# Mutations at a nanobody interface with a CBS domain-containing protein

An arginine-rich surface is a demanding place to bind: its long, flexible side chains must give up water, and their charges need partners in return. The site considered here, on a CBS domain-containing protein from Gammaproteobacteria, mixes such arginines with exposed backbone and nonpolar residues such as methionine, proline and valine. The binder is a 116-residue nanobody. Structures and outcomes alike are computed, with each effect coming from a comparison of modelled interfaces rather than from measurement.

Target sequence: MPKSIEVREYMRTPRTVKHSATVSEAAQVIIENRVSGIVVVDDDGQLVGMLSELDCMQAIVSTVYNGGTPGAEKVKDVMTKDVAVNRPSEDIITVAAEMLKHKHRRRPIVDNGKLVGQISCRQLLRAIKDFGG

Starting nanobody: EVQLQASGGGLVQAGGSLRLSCAASRSISPEDFMGWYRQAPGKQRELVASIWGESNTYYPDSVKGRFAISRDNAENTVYLQMNSLKPEDTAVYYCNTQNANDRDFWGQGTQVTVSS

Here is the predicted structure of the unmutated complex.
Amino acid sequence: MPKSIEVREYMRTPRTVKHSATVSEAAQVIIENRVSGIVVVDDDGQLVGMLSELDCMQAIVSTVYNGGTPGAEKVKDVMTKDVAVNRPSEDIITVAAEMLKHKHRRRPIVDNGKLVGQISCRQLLRAIKDFGG
Amino acid sequence: EVQLQASGGGLVQAGGSLRLSCAASRSISPEDFMGWYRQAPGKQRELVASIWGESNTYYPDSVKGRFAISRDNAENTVYLQMNSLKPEDTAVYYCNTQNANDRDFWGQGTQVTVSS
């Protein structure tokens, strides 16, 4: 028997780095938490971007070709700034469809302009499995 | 592994208050998720409050303004202050923590019953 499944029931702690961090620091967070990407925040904790493991790899490779120091890049200079977000009250299936369409592996969850969580493909799969989708 | 113990439930009149406690068996990182959920008979478990970091909180509209979550890191304890309680708040309340690897740990529930 299907019931409405809202994002807030499955959203989890946003894994974050500061926009002023280095790519090396961000990569460490990605590796240690076994995630494919993280949310970027400013000094006030406000959402300013997303950074994927591929973004990190692209930055490192580019820096090596230009003779720079790989991993010293600033997150703010390599992050995705046009970030698609979702709200806690949104339906899980609707969010999953949007993520599939845009090939997004995770989305920040925002409530009244405030970062309150994140949702990943893994969390969406868990929700669908739990409710017999 | 962490063990959580929830307490503070009971019977209260509508309009009253209760304070729930969730004690952890070991120190919980300030960056880790701590949350309170509730489940009434025949309903799905629902989130009613969460906190991560020092002061980042979330409440659904059904309890916003009435419930307040807080943590005491020195005591490894998370609290839920519930004010202006309604019969609709009657449920078993559970606490939860999630570590950096997205592993959930659940406490035993505590019954809250709000009589009209």
């Amino acid at each position: 028997m299907p019931k409405s499944i809202e994002v807030r029931e499955y959203m989890r702690t946003p894994r974050t780095v500061k926009h002023s961090a280095t790519v090396s620091e961000a990569a460490q967070v990605i590796i240690e938490n076994r995630v494919s990407g993280i949310v970027v925040v400013d000094d006030d904790g406000q959402l300013v971007g997303m950074l994927s493991e591929l973004d990190c790899m692209q930055a490192i490779v580019s820096t090596v070709y230009n003779g720079g120091t790989p991993g010293a890049e600033k997150v703010k200079d390599v992050m995705t700034k046009d970030v698609a977000v979702n709200r806690p009250s949104e339906d899980i299936i609707t969010v999953a469809a949007e993520m599939l369409k845009h090939k997004h592996r995770r989305r920040p969850i925002v409530d009244n302009g405030k970062l309150v969580g994140q949702i990943s493909c893994r969390q969406l799969l868990r929700a669908i499995k739990d409710f017999g989708g | 592994e962490v063990q959580l113990q929830a307490s503070g439930g009971g019977l209260v009149q509508a309009g009253g208050s209760l304070r729930l406690s969730c004690a952890a068996s070991r120190s919980i990182s300030p960056e880790d998720f701590m949350g309170w959920y509730r489940q009434a008979p025949g309903k799905q478990r629902e989130l009613v409050a969460s906190i991560w970091g020092e002061s980042n909180t979330y409440y659904p509209d059904s309890v916003k303004g009435r419930f307040a979550i807080s943590r005491d890191n020195a005591e490894n304890t998370v609290y839920l202050q519930m004010n202006s309680l309604k019969p609709e708040d009657t449920a078993v309340y559970y606490c939860n923590t999630q570590n950096a690897n997205d592993r959930d740990f659940w406490g035993q529930g505590t019954q809250v019953t709000v009589s009209s």

Residues are numbered sequentially along each chain, not by an antibody scheme. All mutations are in the binder, and each mutant is compared with the parent sequence, meaning the best design up to that point.

## The CDR2 strand and the CDR3 loop

The first mutant combines T57Y in CDR2 with N101L in CDR3. T57 forms a backbone hydrogen bond with target K114, while N101 only grazes target R15. The pair scores below the parent sequence. No reliable binding arrangement emerges, so the loss cannot be traced to a contact or to either mutation.

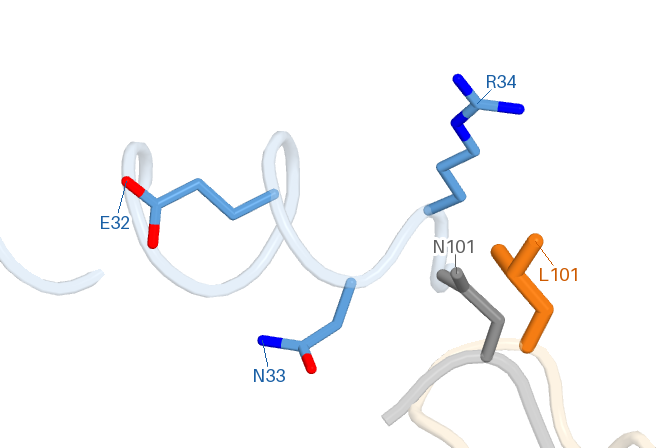
N101L near target E32, N33 and R34, with the old side chain in gray, the new one in orange and target residues in blue. Each close-up shows one of several predicted models, with close polar atoms joined by dashes; only those that persist from model to model count as bonds in the text.

N96S and A100V both lie in CDR3, where N96 has no consistent contact with the target and A100 brushes target R15 and N33. The result is a predicted gain, and this mutant becomes the parent sequence. Neither new side chain adds a contact, but binder F33 now rests against target R12, and binder L47 against target R8. The benefit may come from a small adjustment in how the nanobody sits.

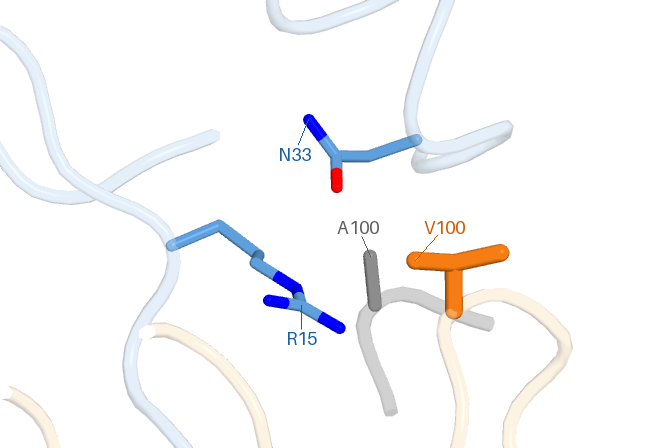
A100V beside target R15 and N33.

S50G and Y58N alter CDR2. S50 lies at the fringe of target M11, whereas Y58 hydrogen-bonds to target R8 and lies against target R8, M11, P88, D111 and V116. This mutant underperforms severely in silico, and its placement on the target is uncertain. Asparagine cannot cover the surface that a tyrosine ring does, a plausible cause, although glycine may also loosen the strand.

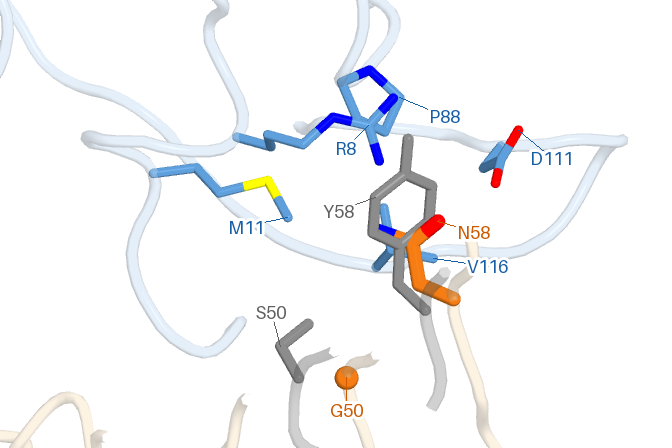
Y58N and S50G with target R8, M11, P88, D111 and V116.

V100A restores alanine where valine lightly touches target R15 and N33. The predicted effect is positive, and the new parent sequence differs from the start only by N96S, which suggests that serine accounts for the earlier gain. A100 remains marginal to the interface, but binder W52 gains a hydrogen bond to the backbone of target L115 and a contact with target V116. Any effect of position 100 therefore seems indirect.

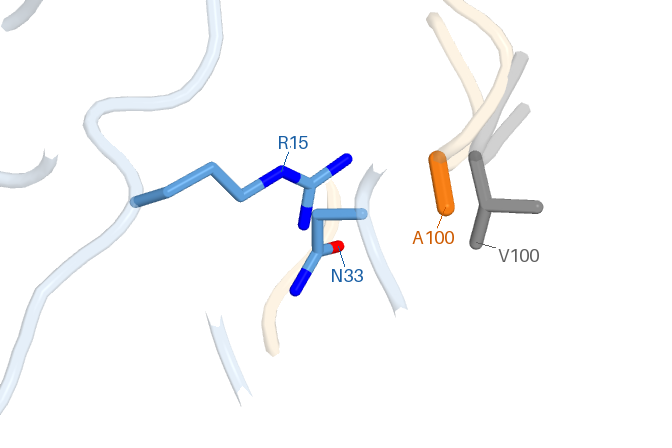
V100A beside target R15 and N33.

N56M replaces a CDR2 asparagine that makes only glancing contact with target K114 and L115. It is predicted to weaken binding greatly. Methionine does settle against target K114, while binder W52 trades its interactions with target L115 and V116 for one with target T13. The contacts alone do not explain so large a loss; asparagine may support a CDR2 turn geometry that other residues adopt less readily.

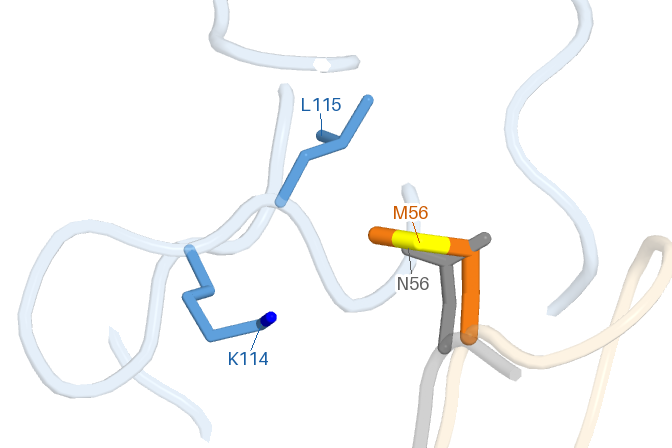
N56M next to target K114 and L115.

Q98P changes a CDR3 glutamine that lies along target R12. The mutant scores far below the parent sequence. The nanobody shifts, bringing P98 against target P14 and R15 and binder D102 against target R122. It loses the hydrogen bonds from binder Y37 to target R12 and from binder W52 to target L115, as well as the contact between binder Q44 and target K3. Proline restricts the backbone and lacks an amide hydrogen, so it probably reshapes the base of the loop.

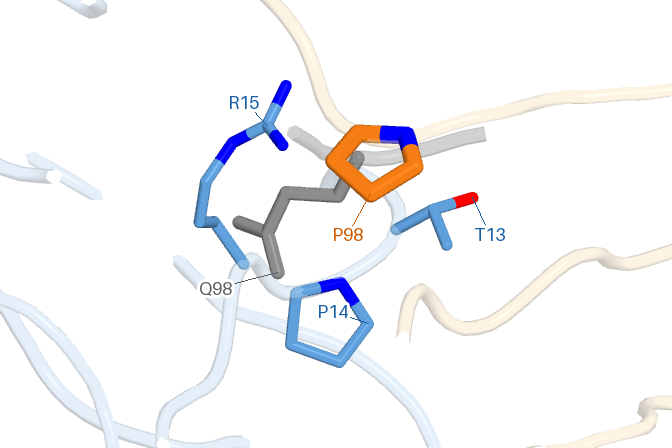
Q98P with target T13, P14 and R15, the old binder laid onto the new pose.

## CDR1 and the neighboring loops along target M11 to R15

F33L and Y58R replace two aromatic residues. F33, in CDR1, covers target M11, R12 and T13 and makes a backbone hydrogen bond to T13; Y58 occupies the patch around target R8. A large predicted loss follows, with no dependable model of the complex. Leucine offers less flat surface, and arginine would bring a positive charge close to target R8. Either could be responsible.

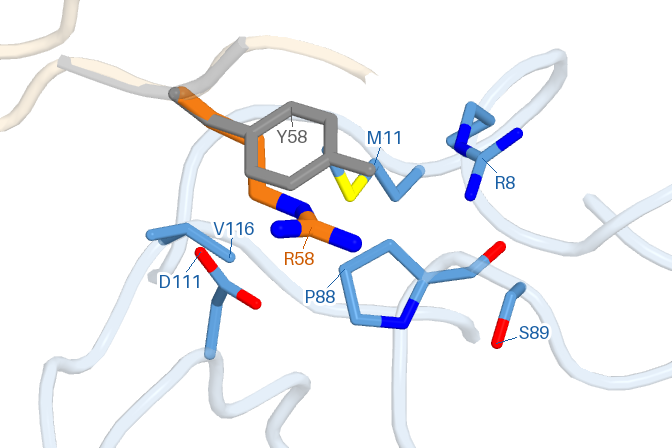
Y58R among target R8, M11, P88, D111 and V116, the mutant laid onto the earlier design's pose.

N56Y and T57R enlarge adjacent CDR2 residues. In this parent sequence both touch the target only lightly, N56 at K114 and L115 and T57 at K114 and V116. The predicted effect is strongly negative, and the nanobody finds no well-defined position. Losing the asparagine may again matter, and R57 could be repelled by target K114, but the two effects are not separable.

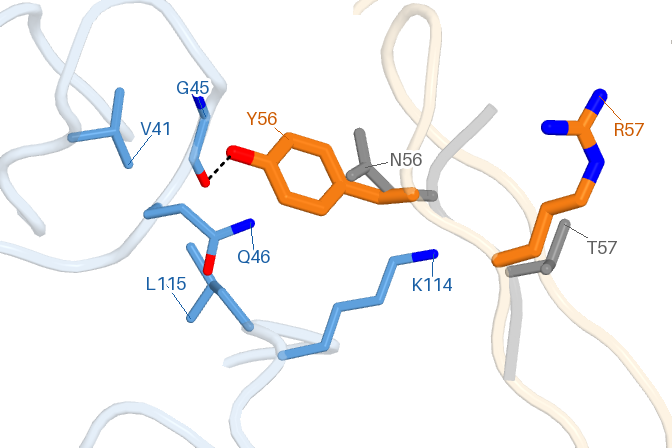
N56Y and T57R near target Q46, K114 and L115.

N56Q and A100W change two peripheral residues, the first skimming target K114 and L115 and the second target R15 and N33. Together they underperform in silico by a wide margin. Q56 stays peripheral, and W100 forms a backbone hydrogen bond with target R15. Binder Q98 gains a hydrogen bond to target R12 and binder W52 reaches target T13, but binder F33 loses its packing against R12 and T13, and binder Y37 its bond to R12. The new interactions apparently fail to offset those lost, though neither mutation can be singled out.

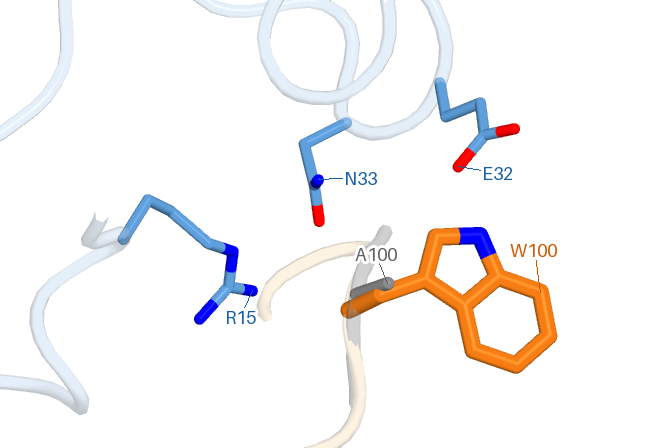
A100W beside target R15, E32 and N33.

F33Y adds a hydroxyl to the ring spanning target M11, R12 and T13, and Q98A shortens another side chain in contact with R12. This mutant scores below the parent sequence. Y33 keeps the backbone bond to target T13 but packs only against R12, which A98 hardly reaches. Binder W52 again exchanges target L115 and V116 for T13, and binder D102 gains a hydrogen bond to target Q123. Thinner coverage of the M11 to T13 segment is a likely cost.

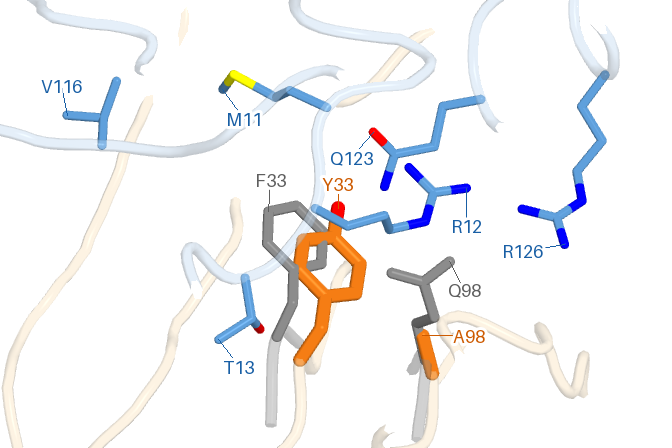
F33Y and Q98A with target M11, R12 and T13.

F33W alone enlarges the ring over target M11, R12 and T13. It is predicted to strengthen binding and is carried forward. W33 retains all of the phenylalanine's contacts, and binder E31 adds a backbone hydrogen bond to target T13. The broader indole probably fits this segment more fully. Binder W52 makes the same exchange seen in several weaker mutants, so that exchange is a poor guide to outcome.

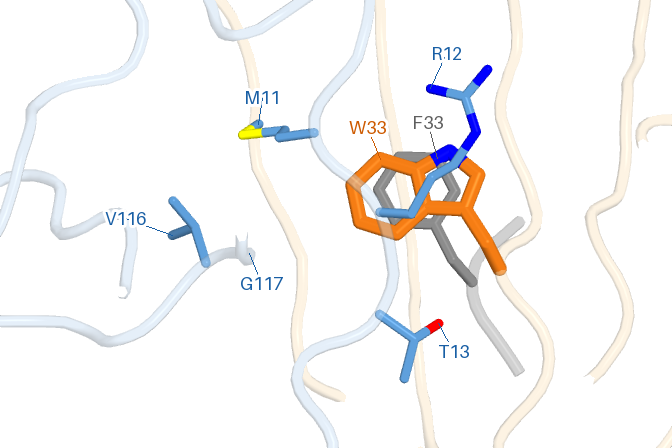
F33W with target M11, R12, T13, V116 and G117.

A100L places a larger nonpolar side chain where alanine just reaches target R15 and N33. The predicted effect is essentially neutral, and alanine stays. Leucine makes the same faint contacts, suggesting that there is room here but little nonpolar surface to bury.

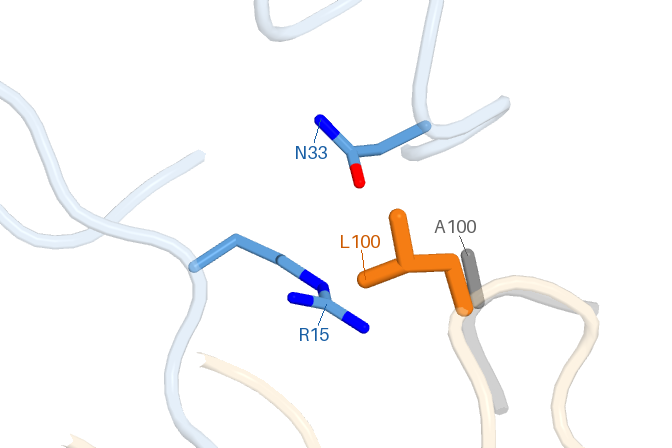
A100L beside target R15 and N33.

W33Y substitutes tyrosine for the tryptophan lying across target M11, R12 and T13. The predicted loss is large. Y33 keeps its contacts with R12 and T13 but not M11, and binder E31 loses its backbone bond to T13. Both tyrosine mutants lack the M11 contact that phenylalanine and tryptophan make, so a hydroxyl may be poorly accommodated near this methionine.

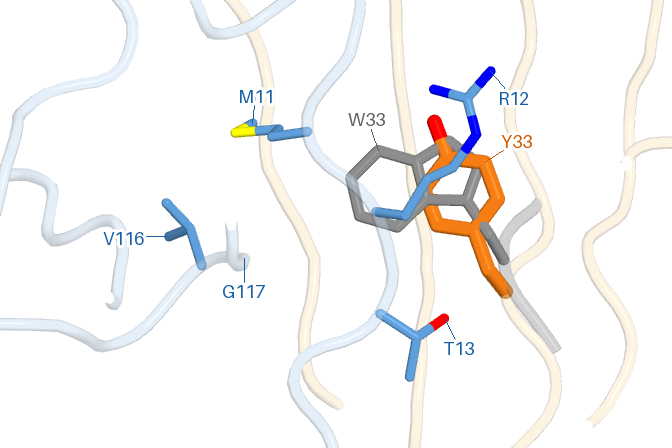
W33Y with target M11, R12, T13, V116 and G117.

## Loop supports and the arginines around CDR3

S29P in CDR1 and S96N in CDR3 replace two serines, neither in regular contact with the target. This mutant outperforms the parent sequence in silico and takes its place. P29 remains clear of the target, N96 grazes target R12, and binder D32 forms a new salt bridge with target R15. Proline may stiffen CDR1 in a shape that presents D32, but it is not tested alone. Since asparagine returns at position 96, serine is evidently not required there.

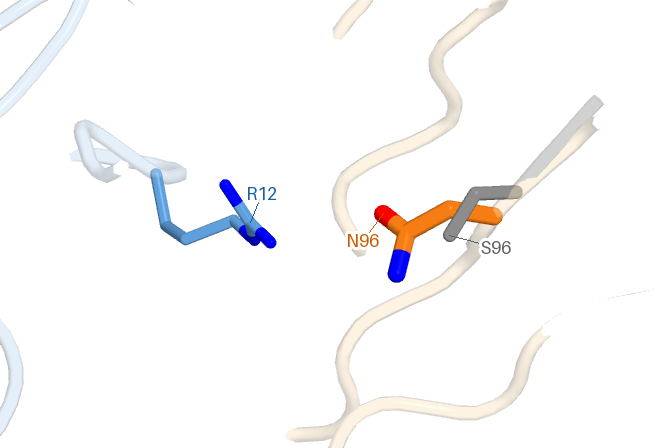
S96N beside target R12.

Y58N is next paired with D102L. Y58 holds the patch around target R8, while D102, in CDR3, now lies against target R122, forms a salt bridge with it and makes a backbone hydrogen bond to target R126. The combination is predicted to weaken binding sharply, and no trustworthy arrangement is obtained. It removes both a broad aromatic contact and a charge partner, and either loss could suffice.

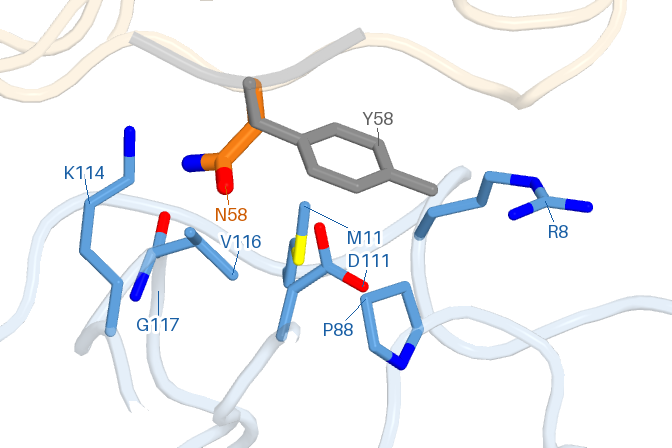
Y58N among target R8, M11, P88, D111 and V116, the mutant laid onto the earlier design's pose.

N96K adds a positive charge where asparagine brushes target R12, and D102E lengthens the acid that engages target R122 and R126. The pair scores far below the parent sequence. K96 sits close to the like-charged R12, while E102 leaves its former partners to lie against R12, bond to it through the backbone and hydrogen-bond to target Q123. CDR1 also suffers: binder E31, D32 and W33 lose interactions with target T13, R15 and M11, respectively. Charge repulsion and the displaced acid may both contribute.

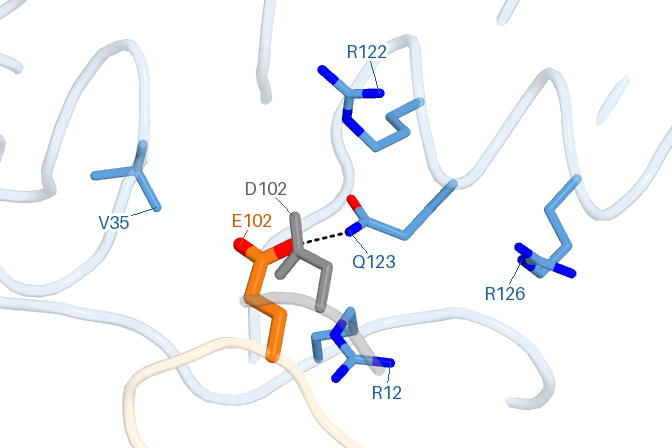
D102E with target R12, R122, Q123 and R126.

## The resulting interface

The best design overall carries S29P and F33W. It scores far above the starting nanobody, and its interface is predicted with confidence.

Best design: EVQLQASGGGLVQAGGSLRLSCAASRSIPPEDWMGWYRQAPGKQRELVASIWGESNTYYPDSVKGRFAISRDNAENTVYLQMNSLKPEDTAVYYCNTQNANDRDFWGQGTQVTVSS

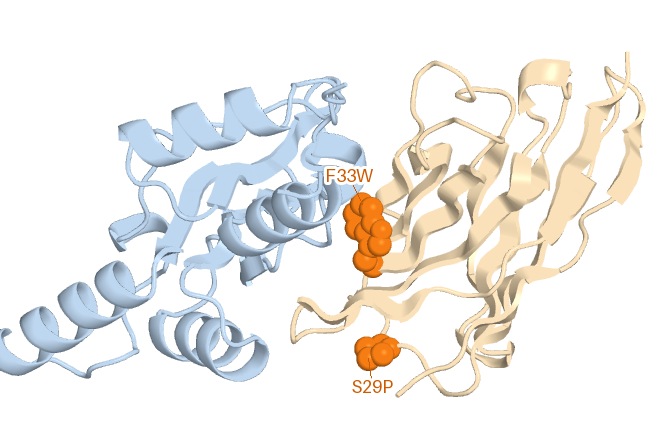
The whole final complex, with the target in pale blue, the binder in pale orange and side chains that differ from the start as orange spheres.

The predictions favor a large aromatic residue at binder position 33, covering target M11 to T13, with tryptophan ahead of phenylalanine and tyrosine disfavored. They also favor keeping Y58 against target R8 and the nonpolar patch beside it, although every replacement there comes with a second mutation. Binder W52 adds packing against target T13, P14 and L115, and backbone hydrogen bonds from binder E31, W33, L47 and T57 align the two surfaces.

The target's charges are met by complementary groups in the model. Binder D32 pairs with target R15, D102 with target R122, D104 with target R12, and K64 with target D111. Binder Y37 and Q98 further surround R12, while L47 and P60 flank R8. Several of these positions are never mutated, so their importance is inferred from structure alone.

The predictions argue against replacing N56, placing proline at position 98 and, less directly, adding positive charge near target R8, R12 or K114. Extra bulk at position 100 brings no predicted advantage over alanine. What they favor is aromatic coverage of the site's center, with aspartates meeting the surrounding arginines.